Scientist: The target is a four helix bundle protein from a Saprospiraceae bacterium, and the binder is a 63-residue minibinder. These are the two starting sequences.

Target: MPSNHALDSIENFRRESLSLLLQIDQNIRELSAWTRMHEGRPSRALVEDMNRLKLRRTSLIRLLEELEGASSAYWAVRKKDAQRLFRRGRAALQSVTETIGRSQR
Starting binder: MRRLSLSEQRARLQRRLERFIRRHPPSSPDGELARQALEYVRTRPRTPETYRIAMFVLRHLEA

How does the starting design sit?

Colleague: Its second and third helices, with the loop between them, lie against two helical stretches of the target, one running from target E11 to R29 and the other from R57 to E68. On binder helix 2, D30 pairs with target R15, L33 rests on L18, Q36 hydrogen-bonds to S19, and Y40 reaches L22 and D25. On helix 3, I53 and F56 cover greasy target residues, while R52 and R59 form salt bridges with target E65 and E68. All of this is modelled: a structure prediction model supplies the poses, and its scoring of each interface, not an experiment, decides whether binding is said to go up or down.

Scientist: Start with F56Y, in the middle of helix 3. F56 lies against target L18, I61, L64, E65 and E68. What does adding a hydroxyl do?

Colleague: The variant scores below the working design, so F56 stays. Y56 gains a hydrogen bond to target E65 but keeps contact with that residue alone, leaving L18, I61 and L64. Probably one polar contact doesn't repay the lost greasy ones.

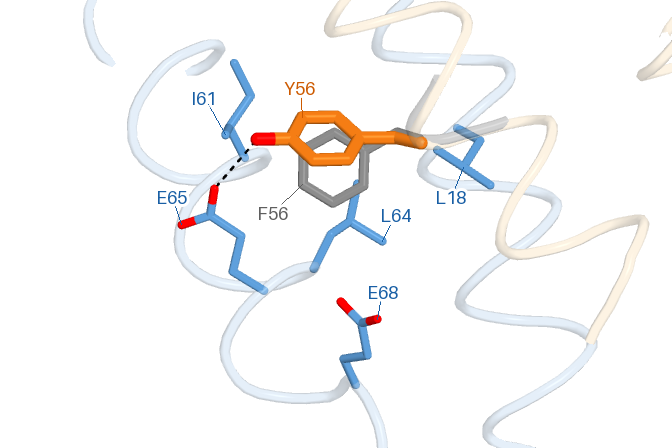
Close-up of F56Y, with the old side chain in gray, the new one in orange and target residues L18, I61, L64, E65 and E68 in blue. Dashes in these pictures mark polar contacts in a single prediction; the text goes by what most predictions agree on, which may be fewer bonds.

Scientist: Next is P45R, in the loop. P45 leans on target R29.

Colleague: The mutation leaves predicted binding about level, and the working design keeps P45. R45 loses the R29 contact and points its positive charge towards target R36, another positive residue. That looks unhelpful on paper, but the loop seems to be at the rim, where the model charges little for it.

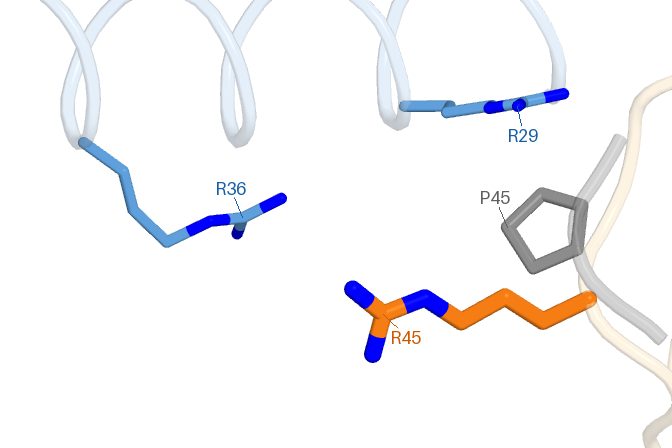
Close-up of P45R with target residues R29 and R36.

Scientist: Now a pair, D30S + F56I. D30 has a salt bridge with target R15, though E11 sits close by with the same charge as D30. F56 has the broad contact you described.

Colleague: This variant is less likely to bind, by the model, and neither mutation is kept. S30 has only a faint contact with R15, and I56 holds on to just L18 and E65, although the neighbouring I53 picks up target I61. Losing the charge pair and losing greasy contact could each contribute; the pair can't separate them.

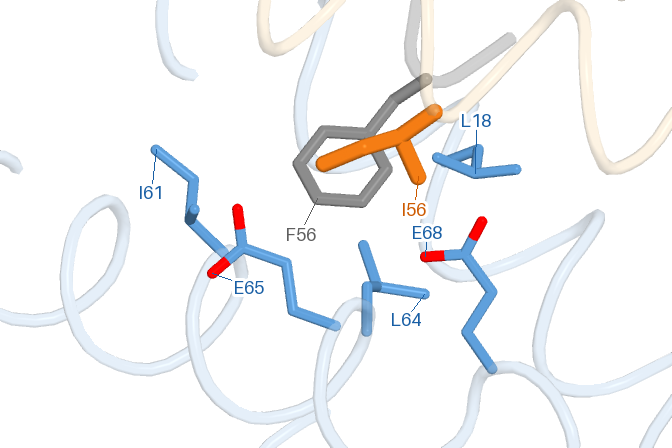
Close-up of F56I with target residues L18, I61, L64, E65 and E68.

Scientist: Another pair, this time on helix 2: L33F + Q36M. L33 touches target R15, L18 and S19. Q36 lies on S19 and L22, and its side chain hydrogen-bonds both to S19 and to that residue's backbone.

Colleague: Here the modelled interface deteriorates badly, and the working design is unchanged. The model can't settle on a placement for the variant, so there are no new contacts to read. A bulkier ring at 33 and the loss of the amide at 36 are both plausible causes, but they arrive together.

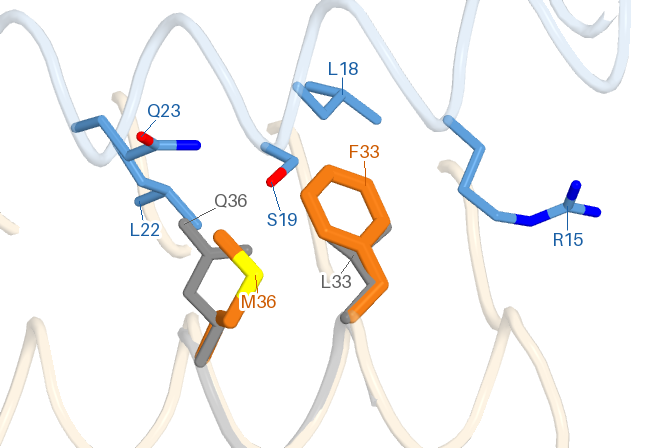
Close-up of L33F and Q36M, with the variant laid onto the earlier design's pose, and target residues R15, L18, S19, L22 and Q23.

Scientist: What about A37Y + H60R? A37 only grazes target L22, from helix 2. H60, near the end of helix 3, rests on target R15 and L18.

Colleague: Predicted binding falls a long way, and both residues stay as they were. Again the model finds no placement it trusts. One suspicion is charge, since R60 would bring a positive group towards target R14 and R15; another is the size of Y37. This variant can't tell us which matters.

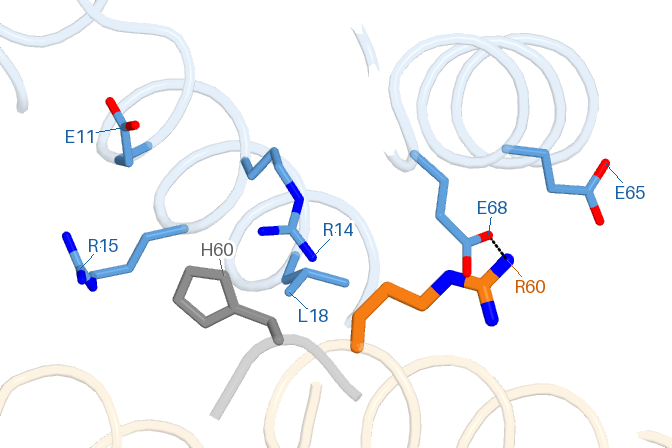
Close-up of H60R with target residues E11, R14, R15, L18, E65 and E68.

Scientist: Then A37I, by itself, bears on the size question. The alanine has that slight contact with L22.

Colleague: The variant scores far below the working design, so A37 remains. I37 touches L22 no more than the alanine did, while R52 loses its salt bridge with target E65 and R44 comes away from R29. Other contacts appear, including one between F56 and target L21. The likely reading is that a larger side chain here shifts the helices without earning anything itself.

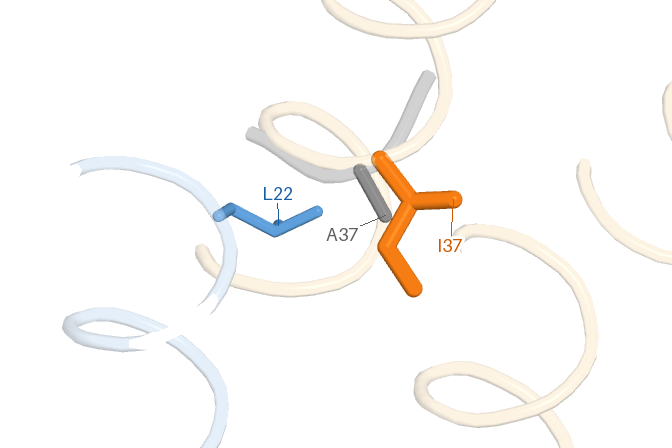
Close-up of A37I with target residue L22.

Scientist: Y40M is next, at the far end of helix 2. Y40 lies on target L22 and D25 and hydrogen-bonds to D25.

Colleague: This mutation is predicted to weaken binding sharply, and Y40 stays. M40 still covers L22 but loses D25 altogether. Methionine's side chain can't replace a hydroxyl's hydrogen bond to an acidic residue, which probably accounts for part of the drop. Further along helix 2, L33 also leaves R15, and Q36 loses its bond to the S19 backbone.

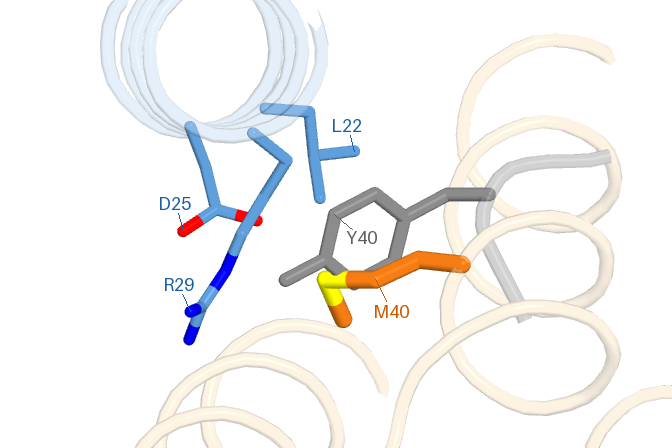
Close-up of Y40M with target residues L22, D25 and R29.

Scientist: Back to helix 3 for V57L + R59S. V57 sits on target L18, and R59 forms a salt bridge with target E68.

Colleague: The model rates this variant much less likely to bind, and the working design keeps V57 and R59. It offers no reliable placement. Serine has no charge with which to answer E68, a reasonable suspect, but the extra bulk of L57 could matter just as much.

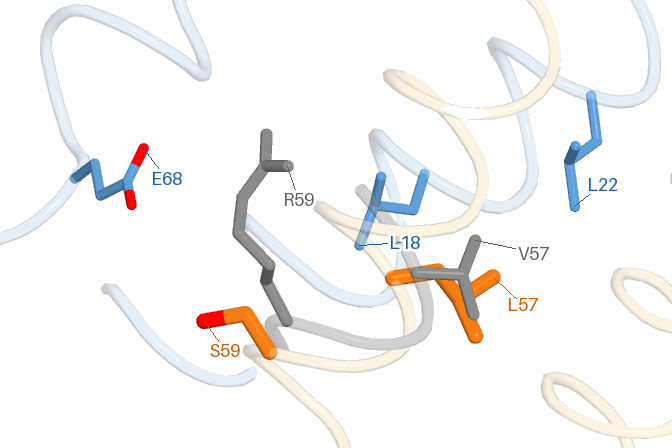
Close-up of V57L and R59S with target residues L18, L22 and E68.

Scientist: And E49G + I53V, at the start of helix 3? E49 has a slight contact with target I61. I53 reaches L21, L22 and D25.

Colleague: Another large predicted loss, and neither mutation is carried forward. G49 has no lasting contact with the target, and V53 keeps only L21. The shorter valine probably covers less of the greasy patch, though glycine, which tends to loosen helices, may share the blame.

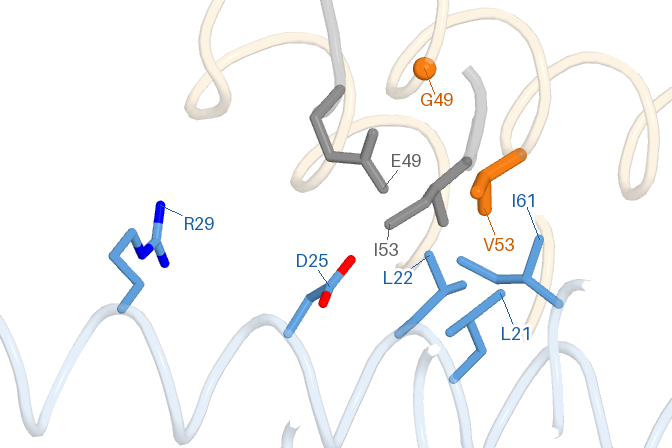
Close-up of I53V and E49G with target residues L21, L22, D25, R29 and I61.

Scientist: Position 56 again, now with F56L alone. The phenylalanine still spans L18, I61, L64, E65 and E68.

Colleague: The modelled interface improves, and L56 joins the working design. Oddly, L56 itself touches less, only target L64 and E65, while I53 gains I61. Leucine keeps the position greasy in a smaller shape, but the contacts don't really explain the gain.

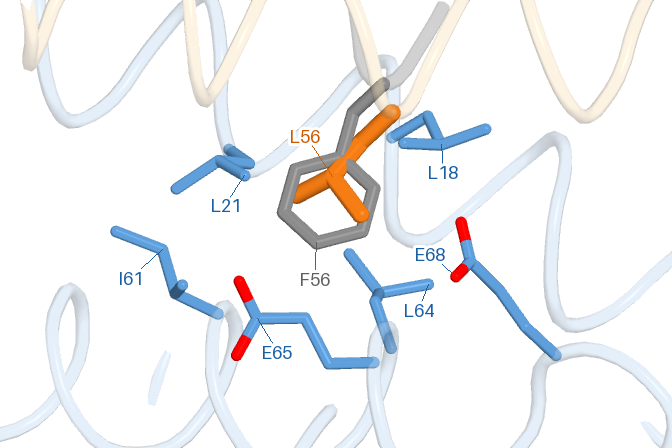
Close-up of F56L with target residues L18, L21, I61, L64, E65 and E68.

Scientist: With that in place, consider R44K + L56V. R44, in the loop, lies along target R29 despite their like charges. L56 touches L64 and E65.

Colleague: Predicted binding drops steeply, so the working design retains R44 and L56. K44 still contacts R29 and adds Q26, whereas V56 gives up L64 and E65 for L18. Nearby, R59 loses contact with E68 and H60 with R15. The smaller valine may fill the site poorly, but the loop mutation came with it.

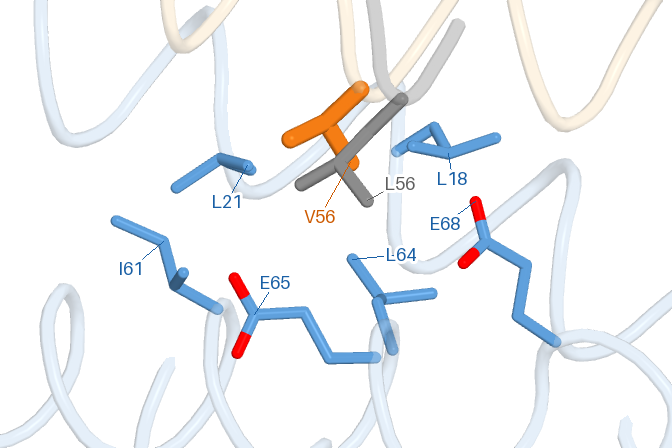
Close-up of L56V with target residues L18, L21, I61, L64, E65 and E68.

Scientist: How does R52K fare? R52 rests on target I61 and holds a salt bridge with E65.

Colleague: About even with the working design, which keeps R52. K52 retains both the I61 contact and the salt bridge, so the positive charge seems to be what counts.

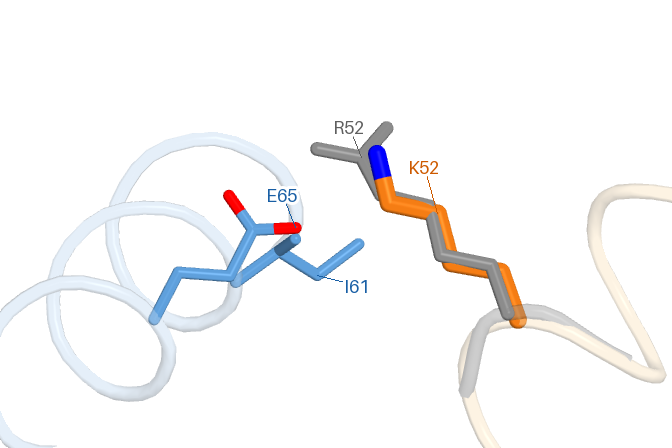
Close-up of R52K with target residues I61 and E65.

Scientist: Now Y40N + H60F. Y40 has its contacts with L22 and D25 and its hydrogen bond to D25; H60 lies on R15 and L18.

Colleague: This variant scores above the working design, and both mutations are carried forward. N40 still touches L22 and hydrogen-bonds to D25, and it adds bonds to target R29 from both its side chain and its backbone. F60 spreads over E11, R14, R15 and L18. An uncharged aromatic ring can cover L18 and lie against the arginines without repelling them, a likely help, but the pair leaves the credit unassigned.

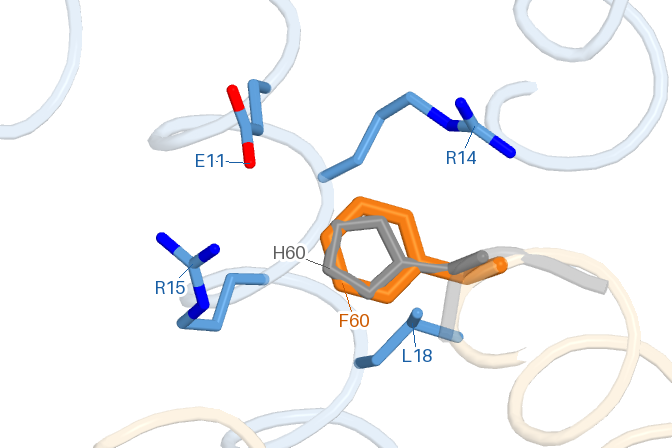
Close-up of H60F with target residues E11, R14, R15 and L18.

Scientist: N40Y + E49R would restore the tyrosine while keeping F60. N40 has those bonds to D25 and R29, and E49 now touches target R57 and I61.

Colleague: It comes out roughly equal, so N40 and E49 stay. Y40 returns to L22 and D25 with its D25 hydrogen bond, but the bonds to R29 go. R49 lies against R57, a like charge, and leaves I61. Evidently the model tolerates this exchange of contacts.

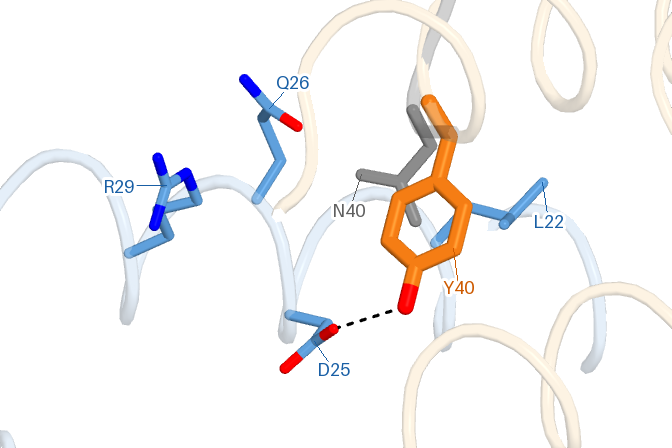
Close-up of N40Y with target residues L22, D25, Q26 and R29.

Scientist: The same reversal with a different partner is N40Y + R44S. R44 now only skims R29.

Colleague: Once more there is little to choose between them, and the working design stands. Y40 covers L22, D25 and Q26 and bonds to D25, while S44 has no steady contact. Since R44 was contributing so little, its loss is plausibly cheap.

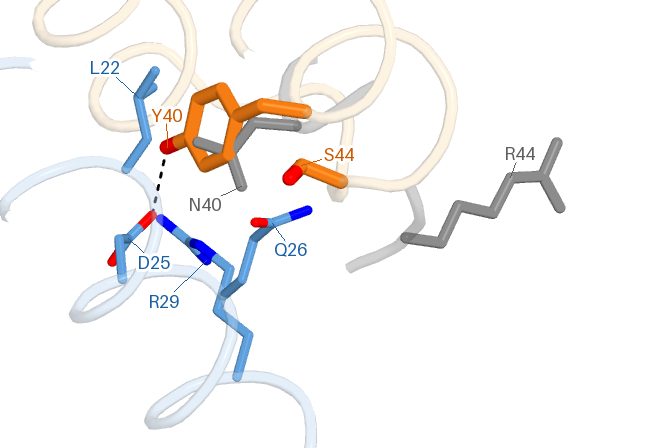
Close-up of N40Y and R44S with target residues L22, D25, Q26 and R29.

Scientist: V57T, then. V57 rests on target L18.

Colleague: No real change is predicted, and V57 is kept. T57 only lightly meets L18 and L22, and R59 loses some contact with E68. Threonine is close to valine in size, which may be why the swap is tolerated.

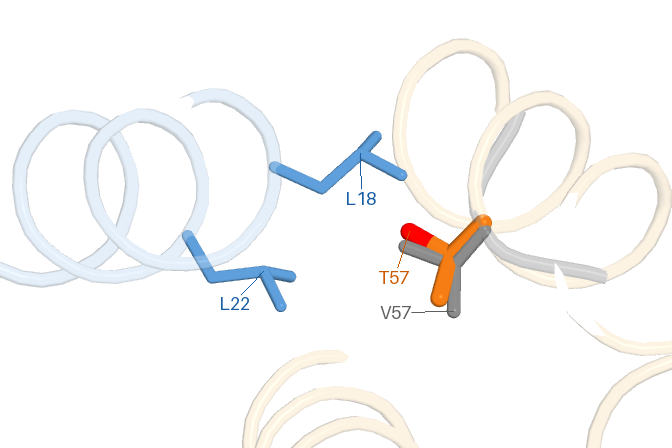
Close-up of V57T with target residues L18 and L22.

Scientist: Last is E49R + L56Y. E49 touches R57 and I61; L56 now covers I61, L64, E65 and E68.

Colleague: The variant is neither more nor less likely to bind, by the model, so the working design remains. Y56 keeps I61 and E65 and hydrogen-bonds to E65, but gives up L64 and E68. R49 again sits by R57. The new polar bond may offset the lost greasy contact, though the paired mutation clouds that.

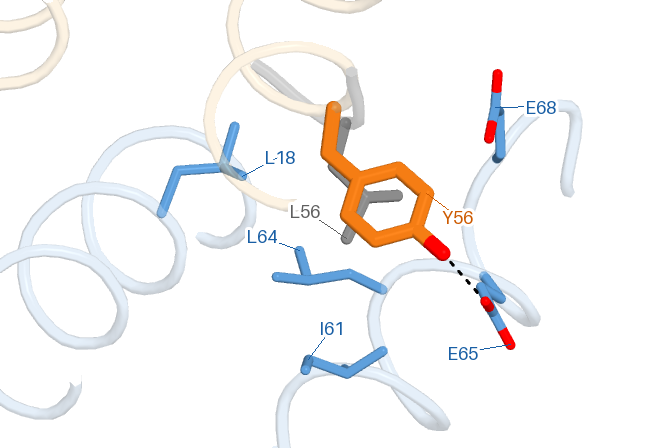
Close-up of L56Y with target residues L18, I61, L64, E65 and E68.

Scientist: So where does that leave the best design?

Colleague: It is the start plus F56L, Y40N and H60F, and it is predicted to bind far better than the start.

Final binder: MRRLSLSEQRARLQRRLERFIRRHPPSSPDGELARQALENVRTRPRTPETYRIAMLVLRFLEA

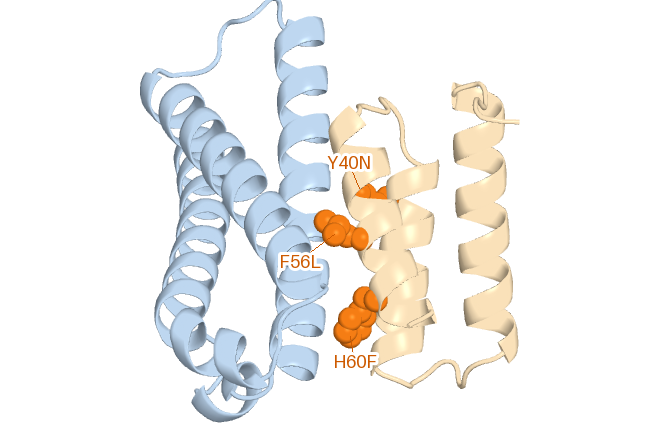
The whole final complex, with the target in pale blue, the binder in pale orange and the side chains that differ from the start as orange spheres.

Scientist: What does this target want from a binder?

Colleague: The predictions favor a greasy core with matched charges around it. On helix 3, I53 and L56 cover the target's L21, L22, I61 and L64. Leucine is the best residue seen at 56; isoleucine and valine appear only in losing pairs, and tyrosine loses to phenylalanine alone but draws level with leucine when E49R comes along. At 60, facing target R14, R15 and L18, an aromatic ring belongs to a winning pair and an arginine to a losing one.

At 40, choose a side chain that can hydrogen-bond near target D25: asparagine and tyrosine both serve, while methionine costs a lot. Keep 37 small, because isoleucine alone is heavily penalized. Put a positive charge at 52 for target E65; lysine does as well as arginine. R59 opposite E68 and D30 opposite R15 make sense as charge pairs, but each was changed only alongside another residue. The same caution covers L33 and Q36, which are best left alone. Position 57 accepts valine or threonine.

The loop is forgiving: P45R changes little, and R44S does no harm alongside N40Y. Position 49 takes arginine in two level pairs, while glycine appears only in a losing one. Above all, avoid bulk at 37, and be wary of adding positive charge beside the target's arginines at 60.